# Reading mutations in a minibinder against a Flavobacterium DUF5071 protein

The starting design is a 91-residue helical minibinder that rests mainly its first and fourth helices against its target, a DUF5071 domain-containing protein from Flavobacterium.

Target sequence: MRNELQNIFDLIPKEKGDYKRAKNLKNYNVAELKPIIPNLLEWIQDMNWPISGIVAEYLVDNFIEIENEIYPILITVDHIWKWNVINIFKDLIVDEKNIEIIKRIAKNPTEMEKSEELDLLCKEVVEKRKW

Starting binder sequence: GRKITESVLKRKIGKAFFELFKEVKKELGLPEDVEPAEFLAGFSEEELHELREEVFERLYEKNKDKVSNFSKEEIKEEVKEYIQNHVEALQ

Folding the sequences together gives this model.
Amino acid sequence: MRNELQNIFDLIPKEKGDYKRAKNLKNYNVAELKPIIPNLLEWIQDMNWPISGIVAEYLVDNFIEIENEIYPILITVDHIWKWNVINIFKDLIVDEKNIEIIKRIAKNPTEMEKSEELDLLCKEVVEKRKW
Amino acid sequence: GRKITESVLKRKIGKAFFELFKEVKKELGLPEDVEPAEFLAGFSEEELHELREEVFERLYEKNKDKVSNFSKEEIKEEVKEYIQNHVEALQ
């Protein structure tokens, strides 16, 4: 029986090794978790964190319902976070705003984007997706 | 000219580690859902050393031209730090 926690914000992993909370996400429908999706996306800022892959898997499995949440990330200056988001969701992204950002990086990257290999990733995505 | 950053190096370390980890899980018949921290919890310091060396060898063999702006010592230290983050995750 699911423990009926009354506050969905308690479901957010509390630290980089919080496997219990991270693995528990799969027990919830994404509709219930909509308010915390931005918090879950923060857990993929650094894929070196032990739980990041588990959180990423949940987000991938539910991407249709949460794609609107990645646009704010794609327009930040955090090129590591952008790389992770683009790489994790590359086969799933369909929103034109997100596609246009990826195409711009592929065609006209900044020096900082190049230093993080974001241009290489975006060129690969554009080619594979035939955008 | 392109030099890679420390974050790109860490990305390549992670790829090498997870490729090795997947192989070891298959060889040992471990469940696919075993996480690195759970796997590493029983490792001795000697076993951790051997793991670090294997991850380094795989990373370096595939990437030596791209990582040439880092010394081998710097790369090995990053491998050690990467694996330690997983070891510490259950503490």
């Amino acid at each position: 029986m699911r423990n009926e926690l009354q506050n969905i914000f308690d479901l957010i992993p509390k630290e980089k090794g919080d496997y219990k909370r991270a693995k528990n996400l799969k027990n919830y429908n994404v509709a219930e978790l909509k308010p915390i999706i931005p918090n879950l996306l923060e857990w993929i800022q650094d894929m070196n964190w032990p739980i990041s892959g588990i959180v990423a898997e949940y987000l991938v499995d539910n991407f249709i319902e949460i794609e609107n949440e990645i646009y704010p990330i794609l327009i930040t200056v955090d090129h590591i976070w952008k790389w992770n988001v683009i790489n994790i969701f590359k086969d799933l992204i369909v929103d034109e705003k997100n596609i246009e950002i990826i195409k711009r990086i592929a065609k006209n990257p900044t020096e900082m984007e190049k230093s993080e290999e974001l241009d290489l990733l975006c060129k690969e995505v554009v080619e594979k997706r035939k955008w | 000219g392109r030099k890679i950053t420390e974050s790109v190096l860490k990305r390549k370390i992670g790829k090498a580690f997870f490729e090795l980890f997947k192989e070891v899980k298959k060889e040992l018949g471990l469940p696919e859902d075993v996480e690195p921290a759970e796997f590493l919890a029983g490792f001795s310091e000697e076993e951790l050393h051997e793991l670090r060396e294997e991850v380094f060898e795989r990373l370096y063999e595939k990437n030596k031209d791209k990582v040439s702006n880092f010394s081998k010592e710097e790369i090995k230290e990053e491998v050690k730090e990467y694996i330690q983050n997983h070891v510490e995750a259950l503490q």

Helix 1 and the loop before it meet an acidic stretch of the target. Binder Thr5, Ser7 and Arg11 all make polar contacts with target Glu116, binder Val8 lies against target Glu116 and Glu117, and binder Arg2 forms a salt bridge with target Asp119. Binder Ser7 and Arg11 also lean on target Ile80 and Trp83, respectively.

In and just after helix 4, binder Tyr82, His86, Ala89 and Leu90 cover a patch formed by target Asn48, Pro50 and Tyr19. Beside them, binder Glu35 and Ala37 also touch target Tyr19, while binder Glu38 pairs with target Lys23.

Each reported effect comes from a computed assessment of the interface, and the structures too are predicted, not measured. Every mutation is in the binder, and each variant is built on and compared with the best design so far, called the reference.

## Asn85Met

Binder Asn85, in helix 4, only grazes target Asn48 and Pro50. Replacing it with methionine gives a predicted gain, and the variant becomes the reference.

Met85 lies against target Asn48, Trp49 and Pro50. A flexible, nonpolar side chain probably covers the tryptophan and proline rings better than a short amide can. Elsewhere, binder Lys10 gains a backbone hydrogen bond to target Asn48, and binder Arg11 loses its salt bridge with target Glu116.

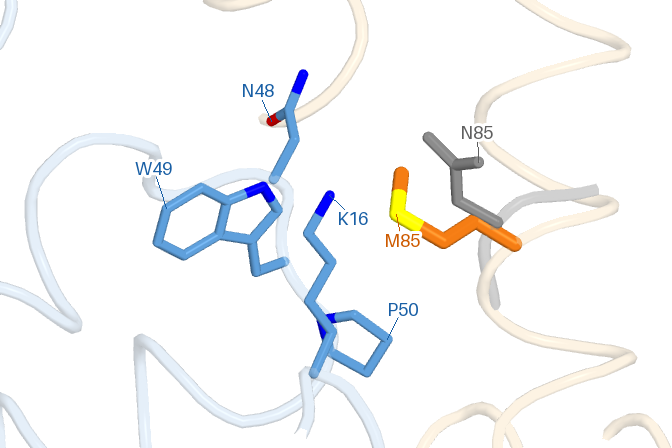
Asn85Met is shown with the old side chain in gray, the new one in orange, and target Lys16, Asn48, Trp49 and Pro50 in blue. These views use one predicted model apiece and draw its polar contacts as dashes; the text counts only contacts that most of the models share.

## Lys10Ser

In helix 1, binder Lys10 bonds to target Asn48 through its backbone. Serine here leaves predicted binding about the same, so the reference keeps lysine.

Ser10 retains the backbone bond and adds a side-chain hydrogen bond to the same residue. Such a bond may bring little because both partners must give up water to form it.

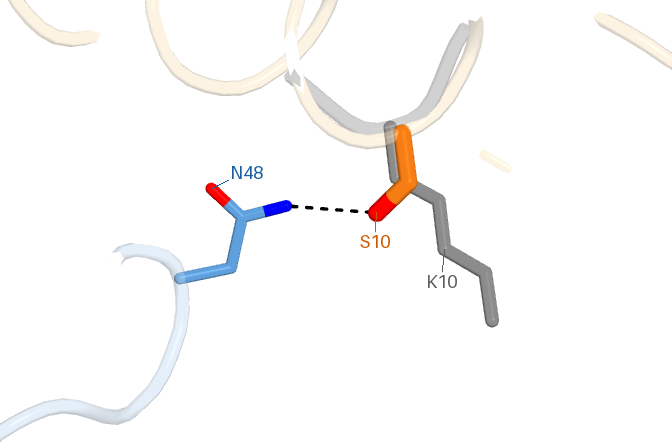
Lys10Ser is shown beside target Asn48.

## His49Glu

Binder His49 sits in helix 3, with no consistent target contact. Changing it to glutamate has no appreciable predicted effect and is not carried forward. The glutamate also finds no partner on the target, which probably explains why its charge matters little.

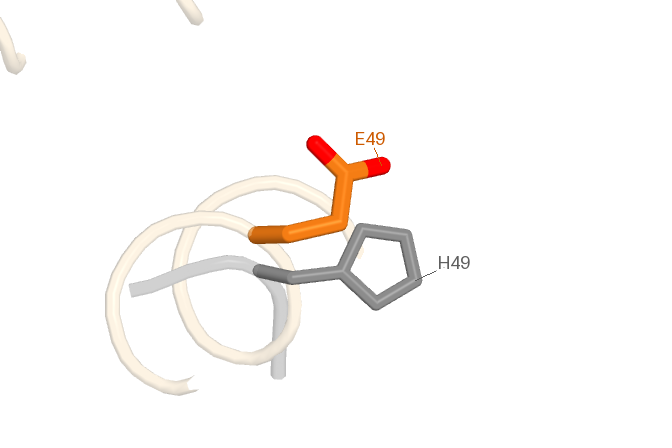
His49Glu is shown with no target residue close enough to draw.

## Ala89Gly

Binder Ala89, in helix 4, nestles against target Tyr19 and Pro50. Trimming it to glycine is predicted to weaken binding, and alanine stays.

Gly89 makes a backbone-to-backbone hydrogen bond with target Gly17 but gives up the packing. Binder Arg11 regains its salt bridge with target Glu116, while binder Lys10 loses its bond to target Asn48. The methyl group probably fills useful space beside the two rings, and glycine may also loosen the helix.

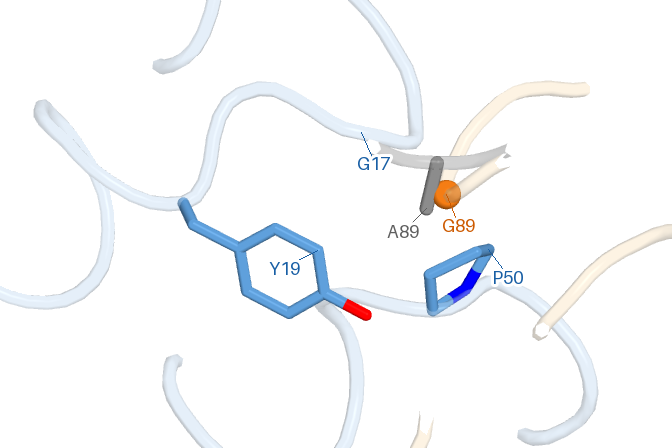
Ala89Gly is shown with target Gly17, Tyr19 and Pro50.

## Ser7Ala/Arg11Gln/Lys12Ile/Ala89Ser

In the reference, binder Ser7 touches target Ile80 and binder Arg11 touches target Trp83, and both hydrogen-bond to target Glu116. Binder Lys12 pairs with target Glu117, and binder Ala89 meets target Tyr19 and Pro50. Mutating all four produces a large predicted loss, and none is kept.

The binder shifts on the target. Ala7 keeps only its contact with target Ile80, Ile12 merely brushes target Trp83, and Ser89 retains only target Pro50. Gln11 turns to target Asp46, Met47, Ile80 and Asn84. Binder Arg2 loses its salt bridge, though the backbones of binder Ile4 and Thr5 now bond to target Glu117. Losing several side-chain links to the acidic stretch is a plausible cause, but no single mutation can be blamed.

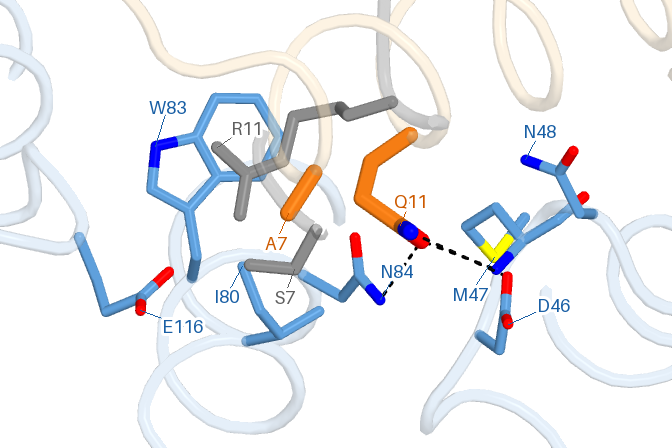
Arg11Gln and Ser7Ala are shown with target Asp46, Met47, Asn48, Ile80, Trp83, Asn84 and Glu116.

## Arg2Lys

From the opening loop, binder Arg2 hydrogen-bonds to the backbone of target Lys114, lies against target Lys114 and Leu120, and pairs with target Asp119. With lysine, predicted binding is essentially unchanged, and the reference stands.

Lys2 keeps only a faint contact with target Lys114. The contacts do not explain why so much can be lost at so little cost.

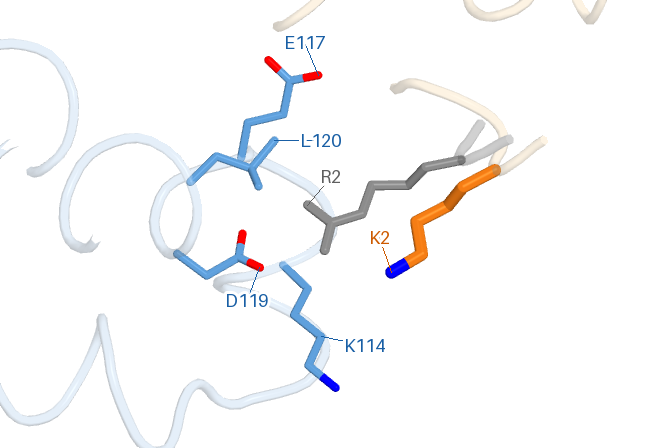
Arg2Lys is shown with target Lys114, Glu117, Asp119 and Leu120.

## Lys3Leu/Glu6Leu/Ser44Thr/Asn69His

Binder Glu6 is in helix 1, and binder Lys3, Ser44 and Asn69 are in loops. None has a lasting contact with the target. Together, these mutations are predicted to boost binding, and all four enter the reference.

The new residues have no lasting contacts either, so direct interactions do not account for the gain. An effect on the binder's own conformation is possible, but the four contributions cannot be separated.

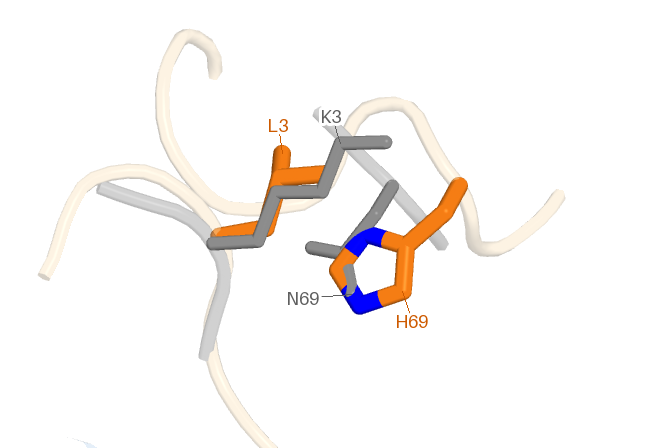
Lys3Leu and Asn69His are shown with no target residue near enough to draw.

## His86Ile

Binder His86, in helix 4, rests on target Pro50. Isoleucine at this position is expected to hurt, so histidine remains.

Ile86 only skims target Asn48 and Pro50. The flat histidine ring likely fits this loop better than a branched side chain, and it can form hydrogen bonds that isoleucine's side chain cannot.

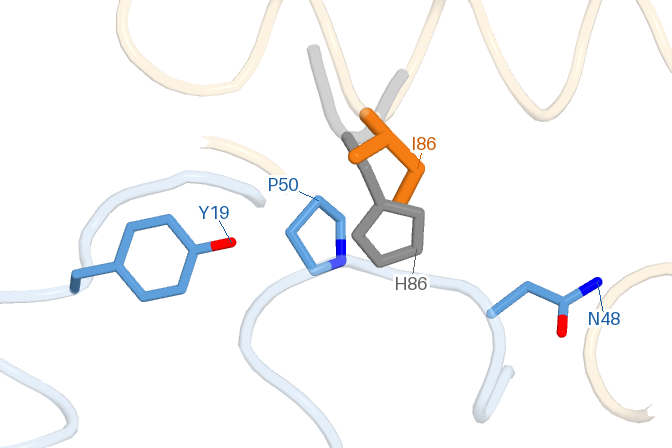
His86Ile is shown with target Tyr19, Asn48 and Pro50.

## Tyr82Ile

One turn earlier in helix 4, binder Tyr82 lies against target Asn48. Swapping it for isoleucine is predicted to strengthen binding, and this variant takes over as the reference.

Ile82 still touches target Asn48, while binder Met85 ceases to. A compact aliphatic group may sit more easily here than a bulky aromatic ring, although the contacts alone show no clear reason.

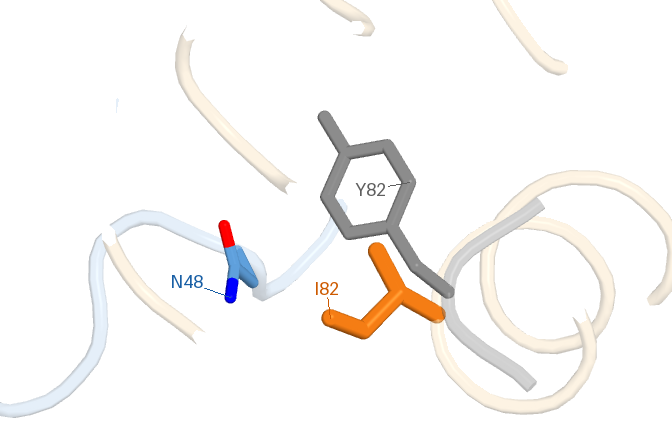
Tyr82Ile is shown beside target Asn48.

## Glu38Asp

Binder Glu38, in helix 2, by now has only a marginal contact with target Lys23. Shortening it to aspartate is predicted to be neutral and is not adopted. Asp38 has no regular target contact, suggesting that this position was contributing little.

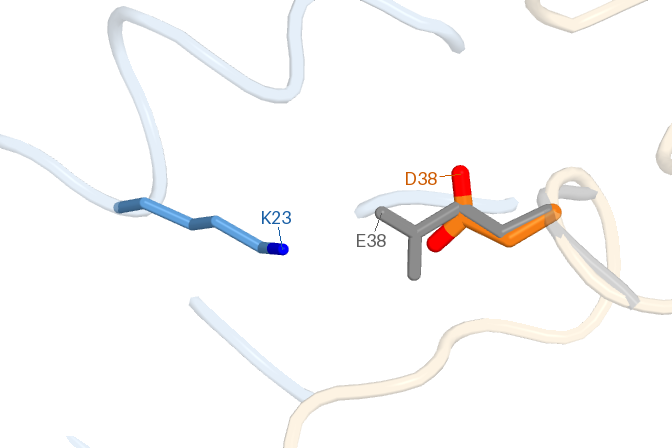
Glu38Asp is shown near target Lys23.

## Arg2Met/Arg11Pro/Glu35Asp/Leu90Ile

Binder Arg2 pairs with target Asp119. Binder Arg11 lies on target Trp83, bonds to the backbone of target Glu116 and now pairs with target Glu117. Binder Glu35 and Leu90, both in loops, touch target Tyr19, with the glutamate also reaching target Lys23 and Ile54. The four mutations are predicted to diminish binding sharply and are discarded.

No reliable binding pose emerges, so new contacts cannot be read. Pro11 is a reasonable suspect, since proline lacks the backbone hydrogen a helix needs. However, two positive charges also disappear, and the causes remain entangled.

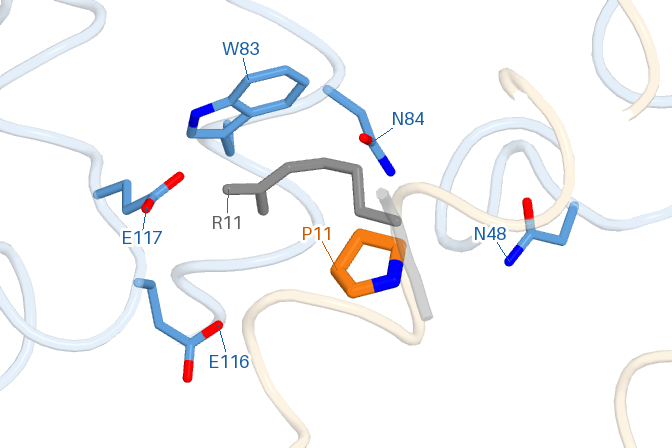
Arg11Pro is laid onto the reference's pose, with target Asn48, Trp83, Asn84, Glu116 and Glu117.

## Phe18Leu

Binder Phe18, in helix 1, lightly brushes target Met47 and Asn48. Leucine makes little difference to predicted binding, and phenylalanine is retained.

Leu18 makes no sustained target contact. Binder Met85 trades target Trp49 for target Asn48, and binder His86 loses the hydrogen bond it makes in the reference to the backbone of target Asn48. Position 18 appears peripheral.

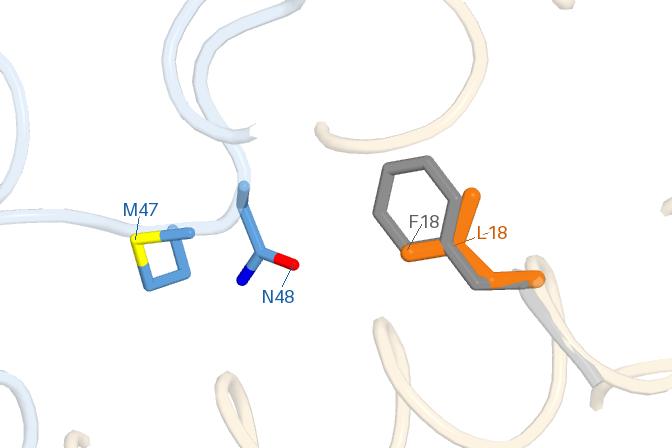
Phe18Leu is shown with target Met47 and Asn48.

## Val8Glu

Binder Val8, in helix 1, sits against target Glu116 and Glu117. Introducing glutamate brings a large predicted loss, so valine stays.

Glu8 touches the same pair, placing a negative charge beside two others. Binder Ser7 and Arg11 lose their hydrogen bonds to target Glu116, and a new salt bridge from binder Lys66 to target Glu117 does not compensate. Repulsion probably disrupts the surrounding polar network.

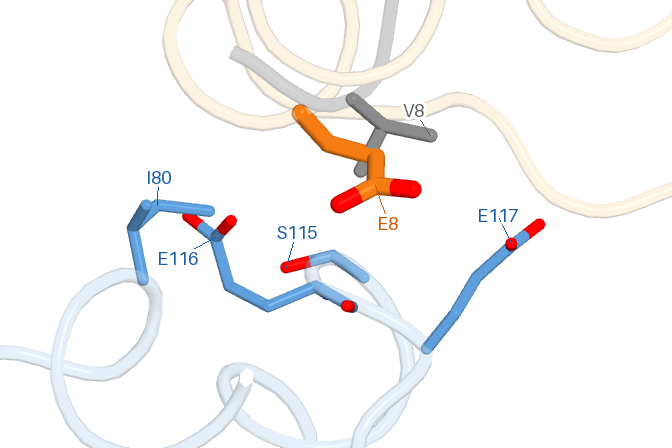
Val8Glu is shown with target Ile80, Ser115, Glu116 and Glu117.

## Ile82Val

Binder Ile82 contacts target Asn48. Valine, one carbon smaller, is predicted to bind about equally well, and the reference keeps isoleucine. Val82 preserves the contact, consistent with a compact, branched side chain being sufficient here.

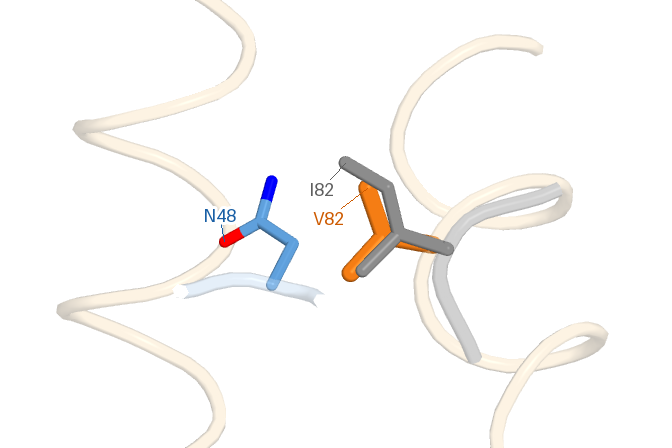
Ile82Val is shown beside target Asn48.

## Phe18Gln/Asp33Glu/Glu35Asp/Ala89Leu

Binder Phe18 grazes target Met47 and Asn48, and binder Asp33, in a loop, grazes target Lys23. Binder Glu35 lies across target Tyr19, Lys23 and Ile54, while binder Ala89 meets target Tyr19 and Pro50. This combination is expected to hurt and is set aside.

Gln18 and Glu33 lack stable target contacts. Asp35 keeps target Tyr19 and forms a salt bridge with target Lys23, but no longer reaches target Ile54. Leu89 adds target Gly17 to its contacts, while binder Leu90 leaves target Tyr19 and binder His86 loses its hydrogen bond. The larger residue at 89 may displace its neighbors, though this variant does not isolate it.

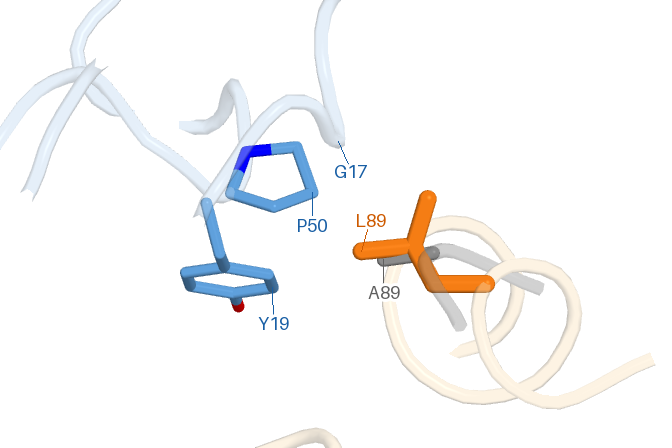
Ala89Leu is shown with target Gly17, Tyr19 and Pro50.

## Arg11Glu

Binder Arg11 combines packing against target Trp83, a hydrogen bond to the backbone of target Glu116 and a salt bridge with target Glu117. Reversing its charge is predicted to weaken binding, and arginine is kept.

Glu11 loses all three interactions, touching target Ile80 and lying near the negative charge of target Asp46. Binder Ser7 also loses its bond to target Glu116, although binder Thr5, Gly14 and Lys66 gain contacts. A long, positive side chain seems better suited to this aromatic surface bordered by acids.

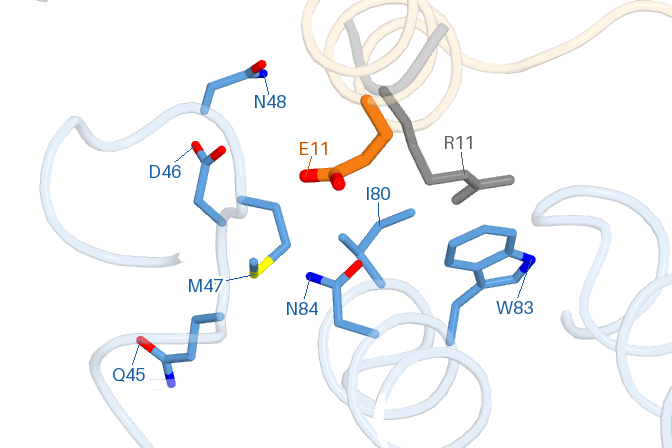
Arg11Glu is shown with target Gln45, Asp46, Met47, Asn48, Ile80, Trp83 and Asn84.

## Pro31Gly

Binder Pro31 lies in a loop and has no persistent target contact. Predicted binding holds level with glycine, and the reference is unchanged. Gly31 likewise stays clear of the target, so added flexibility seems tolerable here.

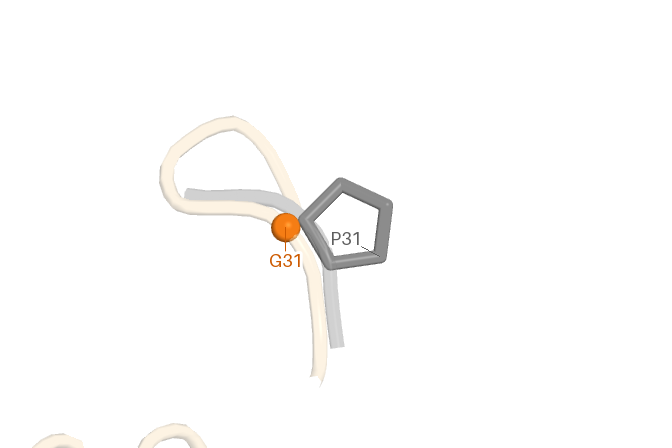
Pro31Gly is shown with no target residue within drawing range.

## The final design and what the target wants

The best design is Lys3Leu/Glu6Leu/Ser44Thr/Asn69His/Tyr82Ile/Asn85Met. It shows a large predicted gain over the start, and its interface is modelled with confidence.

Final binder sequence: GRLITLSVLKRKIGKAFFELFKEVKKELGLPEDVEPAEFLAGFTEEELHELREEVFERLYEKNKDKVSHFSKEEIKEEVKEIIQMHVEALQ

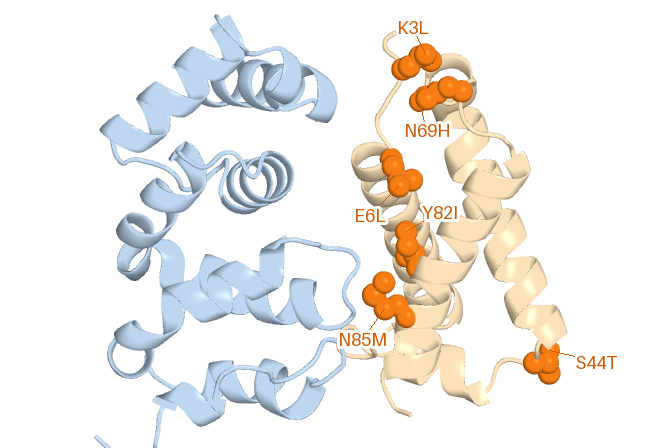
The final complex shows the target in pale blue and the binder in pale orange, with side chains that differ from the start as orange spheres.

Against target Glu116 and Glu117, the predictions favor an uncharged residue such as valine at binder position 8 and arginine at 11, where it also reaches target Trp83. Small hydrogen-bonding residues at binder positions 5 and 7 and lysine at 12 complete this network, though none is tested alone. Binder position 2 accepts either arginine or lysine.

Against target Tyr19 and the target's Asn48 to Pro50 loop, the predictions favor a close fit from helix 4: compact isoleucine or valine at 82, long nonpolar methionine at 85, a histidine ring at 86 and small alanine at 89. Binder Glu35, Ala37 and Leu90 add cover around target Tyr19, but their separate contributions are unknown.

The predictions argue against negative charge at binder position 11 and especially 8, glycine at 89 and isoleucine at 86. Proline at 11 and extra bulk at 89 also look risky, although that evidence comes only from combined mutations.